# Reshaping an antibody interface with ribonuclease P protein component 1

The target was ribonuclease P protein component 1 from Acidiplasma: MINNDIYLQEFIGNYIEVISSSNNNNIGLHGYVVDETKNTLIIDHSGKQKVVPKAYSKFRIWISGNPYDLEGSLIIMKPEDRTKEKKKIFKKLRRND

The starting binder was an antibody Fv: VH: QVQLQESGPGLVKPSETLSLTCTVSGGSMRGYLWSWIRQPPGKGLEWIGYIAHSGNASYNPSLKSRVTISVDTAKNQFSLNLNSVTAADTAVYYCARLNIIIDLWTGEPSASTVWGQGTPVTVSS VL: DIVMTQSPLSLPVTPGEPASMSCRSSQSLLESFGDLNLDWYLQKPGQSPQLLIYLASNRASGVSDRFSGSGSGTNFTLKISRVEAEDVGVYYCMQTETEPHTFGPGTKVDIK

This is the structural model for those sequences.
Amino acid sequence: MINNDIYLQEFIGNYIEVISSSNNNNIGLHGYVVDETKNTLIIDHSGKQKVVPKAYSKFRIWISGNPYDLEGSLIIMKPEDRTKEKKKIFKKLRRND
Amino acid sequence: QVQLQESGPGLVKPSETLSLTCTVSGGSMRGYLWSWIRQPPGKGLEWIGYIAHSGNASYNPSLKSRVTISVDTAKNQFSLNLNSVTAADTAVYYCARLNIIIDLWTGEPSASTVWGQGTPVTVSS
Amino acid sequence: DIVMTQSPLSLPVTPGEPASMSCRSSQSLLESFGDLNLDWYLQKPGQSPQLLIYLASNRASGVSDRFSGSGSGTNFTLKISRVEAEDVGVYYCMQTETEPHTFGPGTKVDIK
């Protein structure tokens, strides 16, 4: 399991890639996170912004040069609320072992 | 309504640093890309680069060794520094929000663009 | 760098008649997820550029339906169905497929 503390990190400014999605057209989208809403990540690639749904998606994010995998279903919340949801996130991660 | 206004000196000596600031009013810088573009007298447009609120920036490789774009979120401003200027850097400098948005949730693209009025800069002794 | 060219560089027009101009890129502007990364700007005399068309064919908010864009791959066209005096200015195409983003040299539209 990649470091669970990644779910509490700031995603804005970090490089991200969609590595799995229920919509195959979204796989391989990549760039820097420029904003985050409850339901979406907004990703910049070459000055083009894409609004990417979190649901039914798996992401790879690079923090300080290290890759971590994120389950999109576990981050359907406002970014400021993730600390409040820490126990819920970690409980779901343990169940998926 | 978001408005952008360039400010800075209109005359810069050769070999010195050109410094410009763009003040963003009427909205937040978060969630957008903030660009500098220039236009030499009587000529076309040249992309300099952009910065996100996070500090991530991208630059024209032709200028990359001399250019820095920075953001000051407390002042709602972003800035351009261009080192070692020559007469070739004489231009009108524009700041702009140049956002083309592809919404994969709705399938509808949109654009969110705003330009400053431009500020002329002359590089001369 | 993707080189953008525009034709013609000067386009004298008659009010009430159609006008057309083209933009060509040295590489395809078709992004791998299906979008054409070509935008059109108008710079009226003494003004900042304004967006007319984005992603080859979408009109920006507030832009008259007299303007239309089309194209594929490396060839793009901007059309004005009926020219008005306010359409005078320089029309630039801009690619955002790769960095650095690059503009064409412009098509200067003037009343004949």

Residues are numbered sequentially along each chain. Those marked VH or VL belong to the antibody, and all others to the target. Every structure and binding outcome here was computed, not measured.

The site centred on the target's strands and loop from Asp44 to Pro53. In the starting model, CDR-H3 paired its backbone with Gln49 and Val51, while VH Tyr50 and CDR-L3 met the turn around Ser46 and Gly47. CDR-L1 faced the positive charges of Lys48 and Lys50, and VH Arg30 formed a salt bridge with Asp35. Each candidate was built from the best design so far, called the reference, and compared with it.

## The light chain beside Gly28 and Lys48

VL Ser32→Arg, placed in the starting design, seemed favorable to predicted binding, and this candidate became the reference. The serine in CDR-L1 had made no consistent contact, and the arginine only grazed Gly28. Its greater reach or positive charge may have helped, but so slight a contact did not explain the gain.

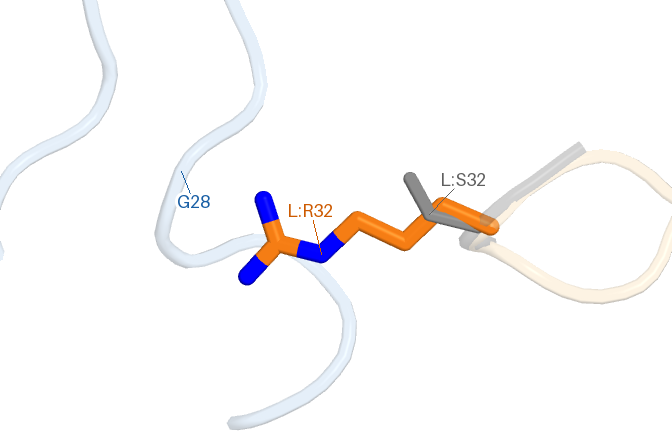
VL Ser32→Arg near Gly28, with the old side chain in gray, the new one in orange and the target in blue. Dashes in these pictures mark polar contacts in a single prediction; the discussion ignores those that don't recur across predictions.

VL Leu55→Glu, in CDR-L2, appeared to impair modelled binding severely and was dropped. The leucine had just brushed Lys48. A glutamate beside a lysine might suggest a salt bridge, yet the antibody could no longer be placed reliably on the target. One possibility is that the carboxylate lost contact with water without reaching a compensating partner.

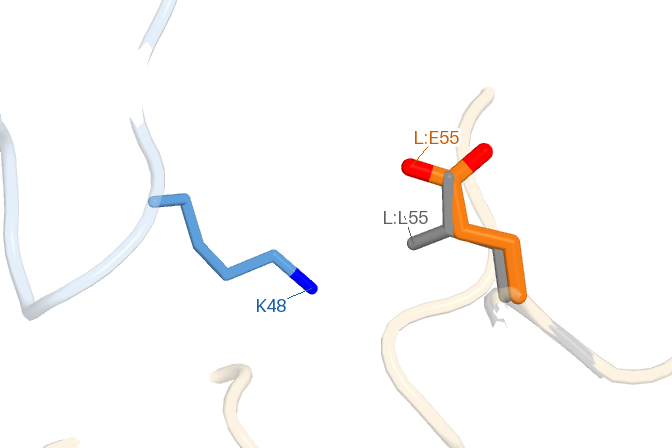
VL Leu55→Glu near target Lys48, with the candidate laid onto the reference pose.

Owing to VL Arg32→Glu, the predicted complex weakened, so arginine stayed. The glutamate lost the light touch on Gly28. Elsewhere, VL Phe33 gained packing against that glycine, while VH Tyr50 lost its packing on Ser46. Since arginine had outperformed both serine and glutamate, a long side chain without negative charge may have suited this edge of the site.

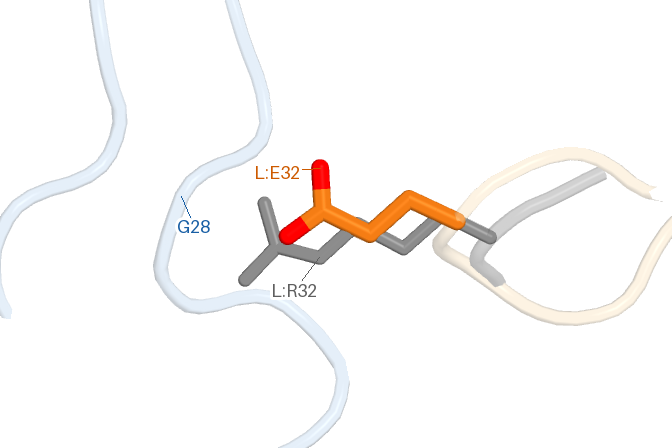
VL Arg32→Glu beside target Gly28.

## Along the strand from Lys48 to Pro53

In the calculations, VH Leu104→Ile seemed highly unfavorable to binding and was not kept. This CDR-H3 leucine had rested against Leu29 and Lys50 while its backbone hydrogen-bonded to that of Val51. With isoleucine, no dependable binding arrangement emerged. The two residues are equal in size, but isoleucine branches nearer the backbone, which may have disturbed the pairing.

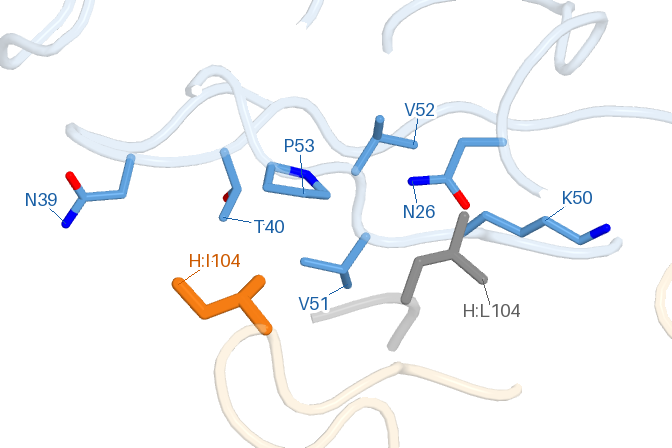
VH Leu104→Ile overlaid on the reference pose, with target residues including Lys50, Val51 and Pro53.

Together, VL Glu31→Arg and VL Asn37→Ser appeared to damage predicted binding badly, and both were discarded. In CDR-L1, the glutamate had formed a salt bridge with Lys50 and the asparagine a hydrogen bond with Lys48. The candidate's position on the target was uncertain. Arginine could have repelled the lysines and serine could have fallen short of Lys48, but their effects were not separated.

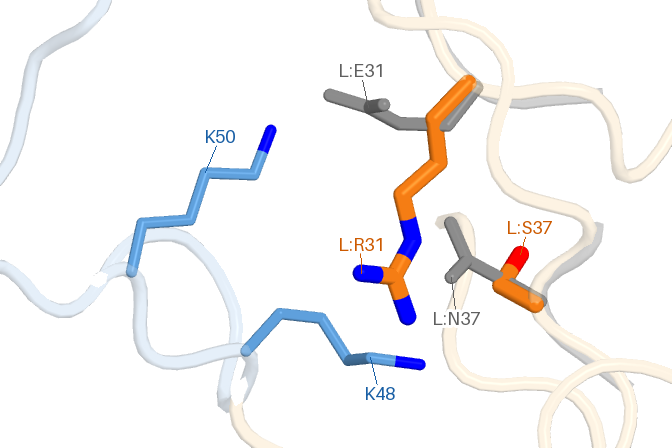
VL Glu31→Arg and VL Asn37→Ser on the reference pose, beside target Lys48 and Lys50.

With VH Ile100→Leu, the computed complex weakened greatly, leaving the reference unchanged. The CDR-H3 isoleucine had lain against Lys48 and shared a backbone hydrogen bond with Gln49. The leucine version gave no trustworthy structure of the complex. Branching near the backbone favors an extended conformation, so isoleucine may have held this part of the loop in shape for pairing.

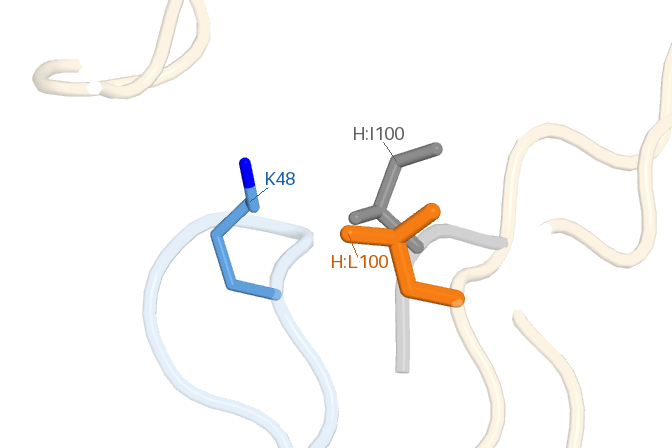
VH Ile100→Leu beside target Lys48, superimposed on the reference pose.

## The heavy chain toward Asp35 and Ile12

The combination of VH Gly31→Glu in CDR-H1 and VH Asn99→His in CDR-H3 seemed strongly unfavorable to modelled binding and was set aside. Both original residues had hydrogen-bonded to Gln49, the glycine through its backbone, and the asparagine had also packed against it. The new contacts could not be established. Glutamate near the acidic Asp35, a bulky ring near Gln49, or both could have been responsible.

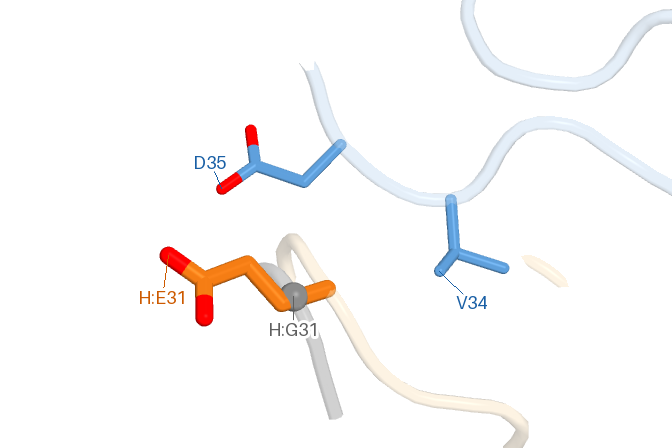
VH Gly31→Glu near target Val34 and Asp35.

VH Ser54→Thr, in CDR-H2, appeared to reduce predicted binding sharply, so serine was retained. The serine had only skimmed Ile12 and Gly13, whereas threonine packed against both. VH Ile102 also gained contact with Lys48, but VH Tyr50 lost its packing on Asp44. The extra methyl group may have shifted the antibody, buying local contact at the expense of a better overall fit.

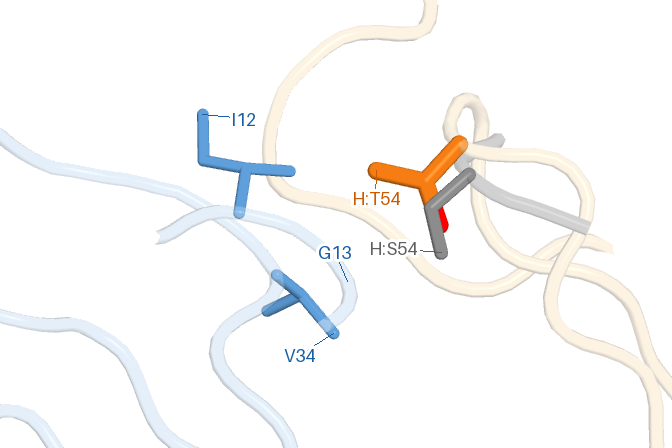
VH Ser54→Thr with target Ile12, Gly13 and Val34.

## The light chain around His45 and Ser46

Owing to VL Thr98→Glu and VL Glu99→Arg, the modelled complex strengthened, and both CDR-L3 substitutions entered the reference. VL position 98 made no lasting contact before or after, and the arginine packed on Ser46 as the glutamate had. Elsewhere, VH Ile102 gained packing on Lys48 and VL Phe33 on Gly28 and His45, while VH Tyr50 lost it on Ser46. Reversing a negative charge in the neighborhood of Asp44 may have helped, although neither substitution could be credited alone.

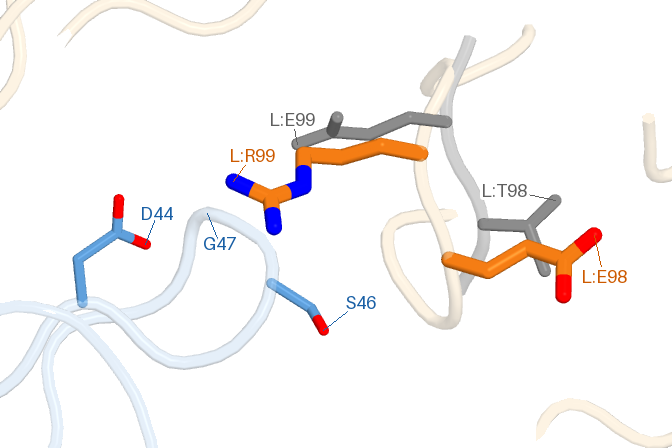
VL Thr98→Glu and VL Glu99→Arg with target Asp44, Ser46 and Gly47.

Placed in this new reference, VL Glu31→Ser seemed very unfavorable to computed binding and was rejected. The glutamate had combined its salt bridge to Lys50 with a hydrogen bond to His45. With the short, neutral serine, the antibody found no convincing placement. Even without an opposing charge, then, losing this carboxylate was costly, suggesting that it anchored CDR-L1.

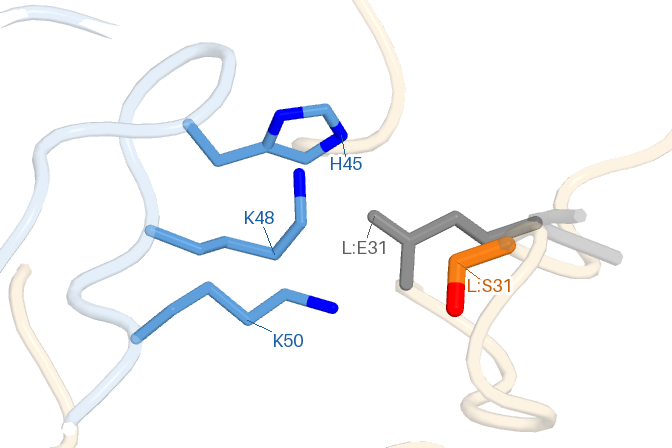
VL Glu31→Ser laid onto the reference pose, with target His45, Lys48 and Lys50.

VL Arg32→Leu with VL Arg99→Tyr appeared to impair predicted binding greatly, and both arginines stayed. In the reference, VL Arg32 now hydrogen-bonded to the backbone of Ile27, and VL Arg99 lay against Ser46. The candidate yielded no reliable interface. Leucine's side chain cannot make that hydrogen bond, and both substitutions removed positive charge, but the loss could not be assigned to either one.

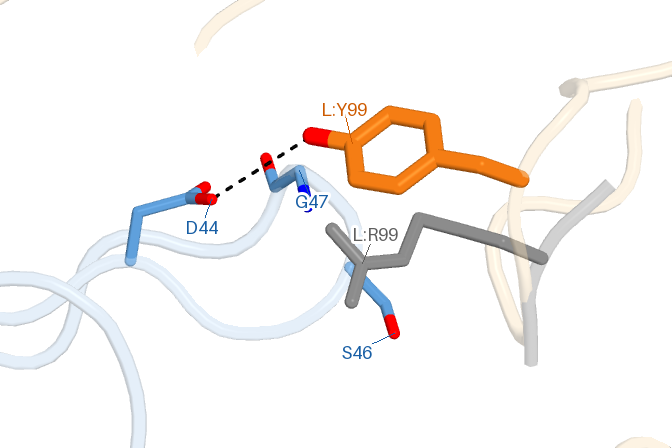
VL Arg99→Tyr near target Asp44, Ser46 and Gly47.

As a result of VL Glu97→Ile and VL His101→Tyr, the predicted complex became much weaker, and neither was carried forward. In CDR-L3, the glutamate had lightly touched Ser46 and Lys48, while the histidine had hydrogen-bonded to the Ser46 backbone and packed on Gly47. How the candidate would sit was unresolved. Tyrosine may have been too long for the turn, or isoleucine poorly suited to its polar surroundings.

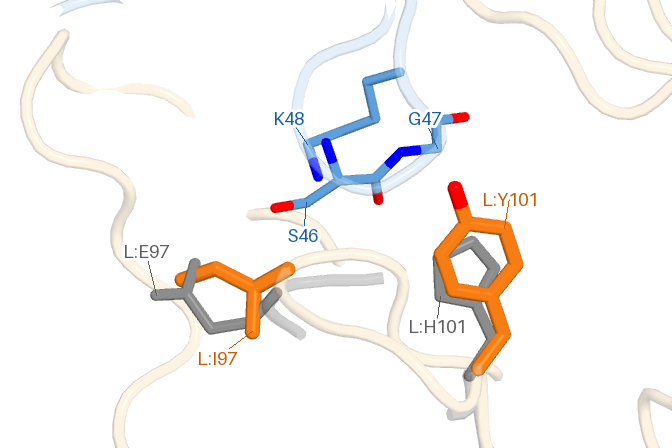
VL Glu97→Ile and VL His101→Tyr on the reference pose, with target Ser46, Gly47 and Lys48.

## Contacts at Asp35, Ile27, Asp44 and Val51

VH Gly31→Ala and VL Arg32→Met, introduced together, seemed largely inconsequential for predicted binding, and the reference stood. Alanine kept the backbone hydrogen bond to Gln49 and added packing on Asp35. Methionine lost the bond to Ile27, and VH Ile102 came away from Lys48. Gains and losses may have cancelled, or both substitutions may have been mild. In this pairing, at least, VL Arg32 was replaceable.

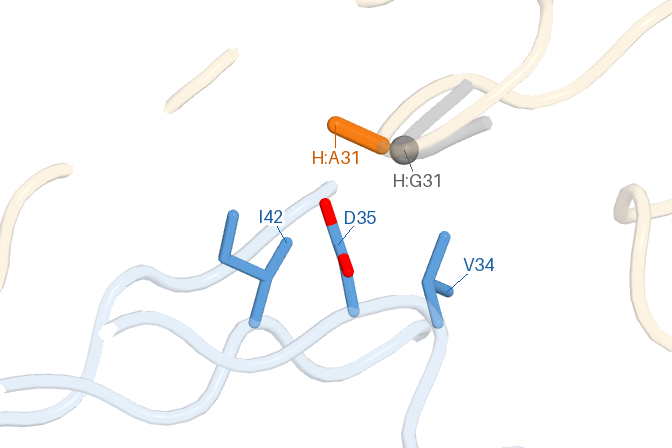
VH Gly31→Ala with target Val34, Asp35 and Ile42.

VH Tyr50→Trp appeared to harm modelled binding severely and was dropped. This CDR-H2 tyrosine had packed on Asp44 and Gly47, hydrogen-bonding to the former and to the backbone of the latter. Tryptophan left the binding geometry undefined. Its larger ring system lacks the hydroxyl, so aromatic character alone was probably insufficient at this turn.

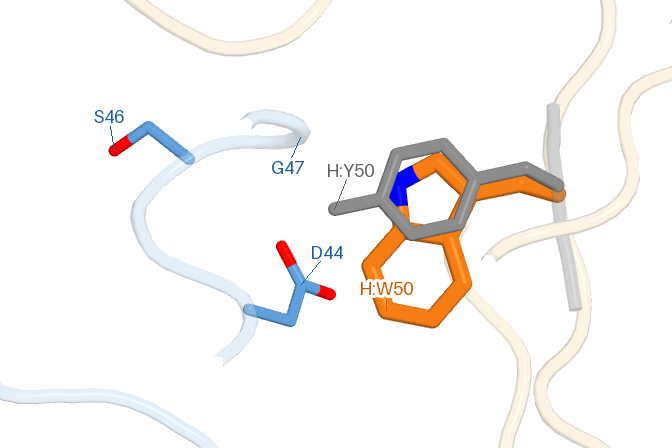
VH Tyr50→Trp overlaid on the reference pose, beside target Asp44, Ser46 and Gly47.

After VH Gly31→His, the computed complex stayed about as strong as before, and glycine was kept. Histidine packed against Asp35 and hydrogen-bonded to it, but the backbone bond to Gln49 disappeared, as did the packing of VL His101 on Gly47. The position apparently had room for a larger residue, though the exchange of contacts brought no clear benefit.

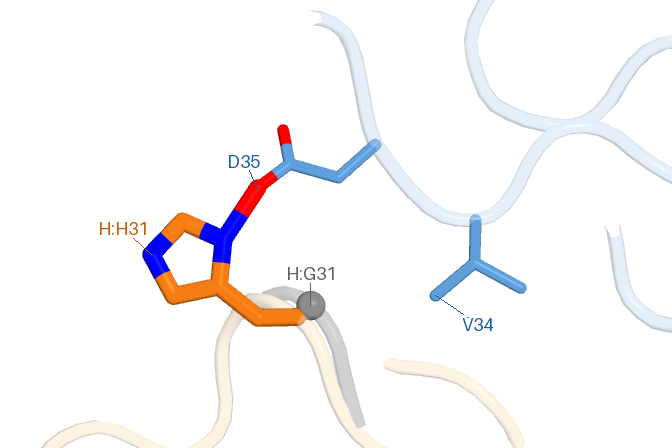
VH Gly31→His beside target Val34 and Asp35.

VH Leu104→Lys seemed deeply unfavorable to predicted binding and was not adopted. In this reference, the leucine's only consistent contact had been its backbone bond with Val51, and the lysine candidate could not be positioned with confidence. That bond alone did not explain a side-chain preference. Since isoleucine had also fared badly, both leucine's shape and its nonpolar character may have mattered.

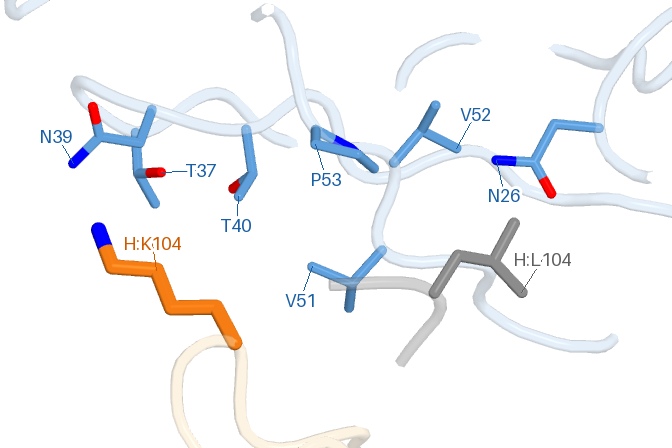
VH Leu104→Lys on the reference pose, with target residues including Asn39, Thr40, Val51 and Pro53.

## What the target asks of a binder

The best design overall carried VL Ser32→Arg, VL Thr98→Glu and VL Glu99→Arg: VH: QVQLQESGPGLVKPSETLSLTCTVSGGSMRGYLWSWIRQPPGKGLEWIGYIAHSGNASYNPSLKSRVTISVDTAKNQFSLNLNSVTAADTAVYYCARLNIIIDLWTGEPSASTVWGQGTPVTVSS VL: DIVMTQSPLSLPVTPGEPASMSCRSSQSLLERFGDLNLDWYLQKPGQSPQLLIYLASNRASGVSDRFSGSGSGTNFTLKISRVEAEDVGVYYCMQTEERPHTFGPGTKVDIK

Its predicted binding was far better than that of the starting antibody, although the interface was modelled with only moderate confidence.

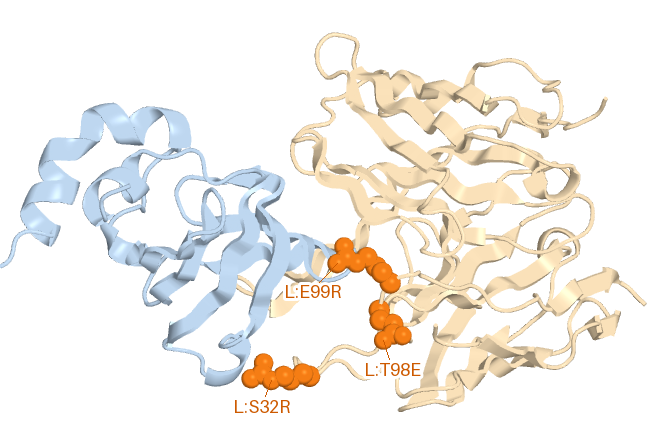
The whole final complex, with the target in pale blue, the antibody in pale orange and side chains that differ from the start as orange spheres.

The predictions favored a CDR-H3 backbone paired with Gln49 and Val51, with isoleucine at VH 100 and leucine at VH 104. They also favored tyrosine at VH 50 against Asp44 and Gly47, a small serine at VH 54, and glutamate at VL 31 facing His45 and Lys50. The case for keeping the polar VH Asn99, VL Asn37, VL Glu97 and VL His101 was less direct, because they were changed only in pairs.

The predicted gains came from the light chain: arginine at VL 32 near Ile27 and Gly28, and VL Glu98 together with VL Arg99, which lay against Ser46. VH 31 accepted histidine, or alanine alongside VL Met32, without clear advantage. The models argued against removing the acid opposite Lys50, placing glutamate at VL 32 or VL 55, or putting lysine at VH 104. They also disfavored seemingly conservative changes in the heavy chain, where a moved branch, an added methyl group or a larger ring each carried a heavy predicted cost.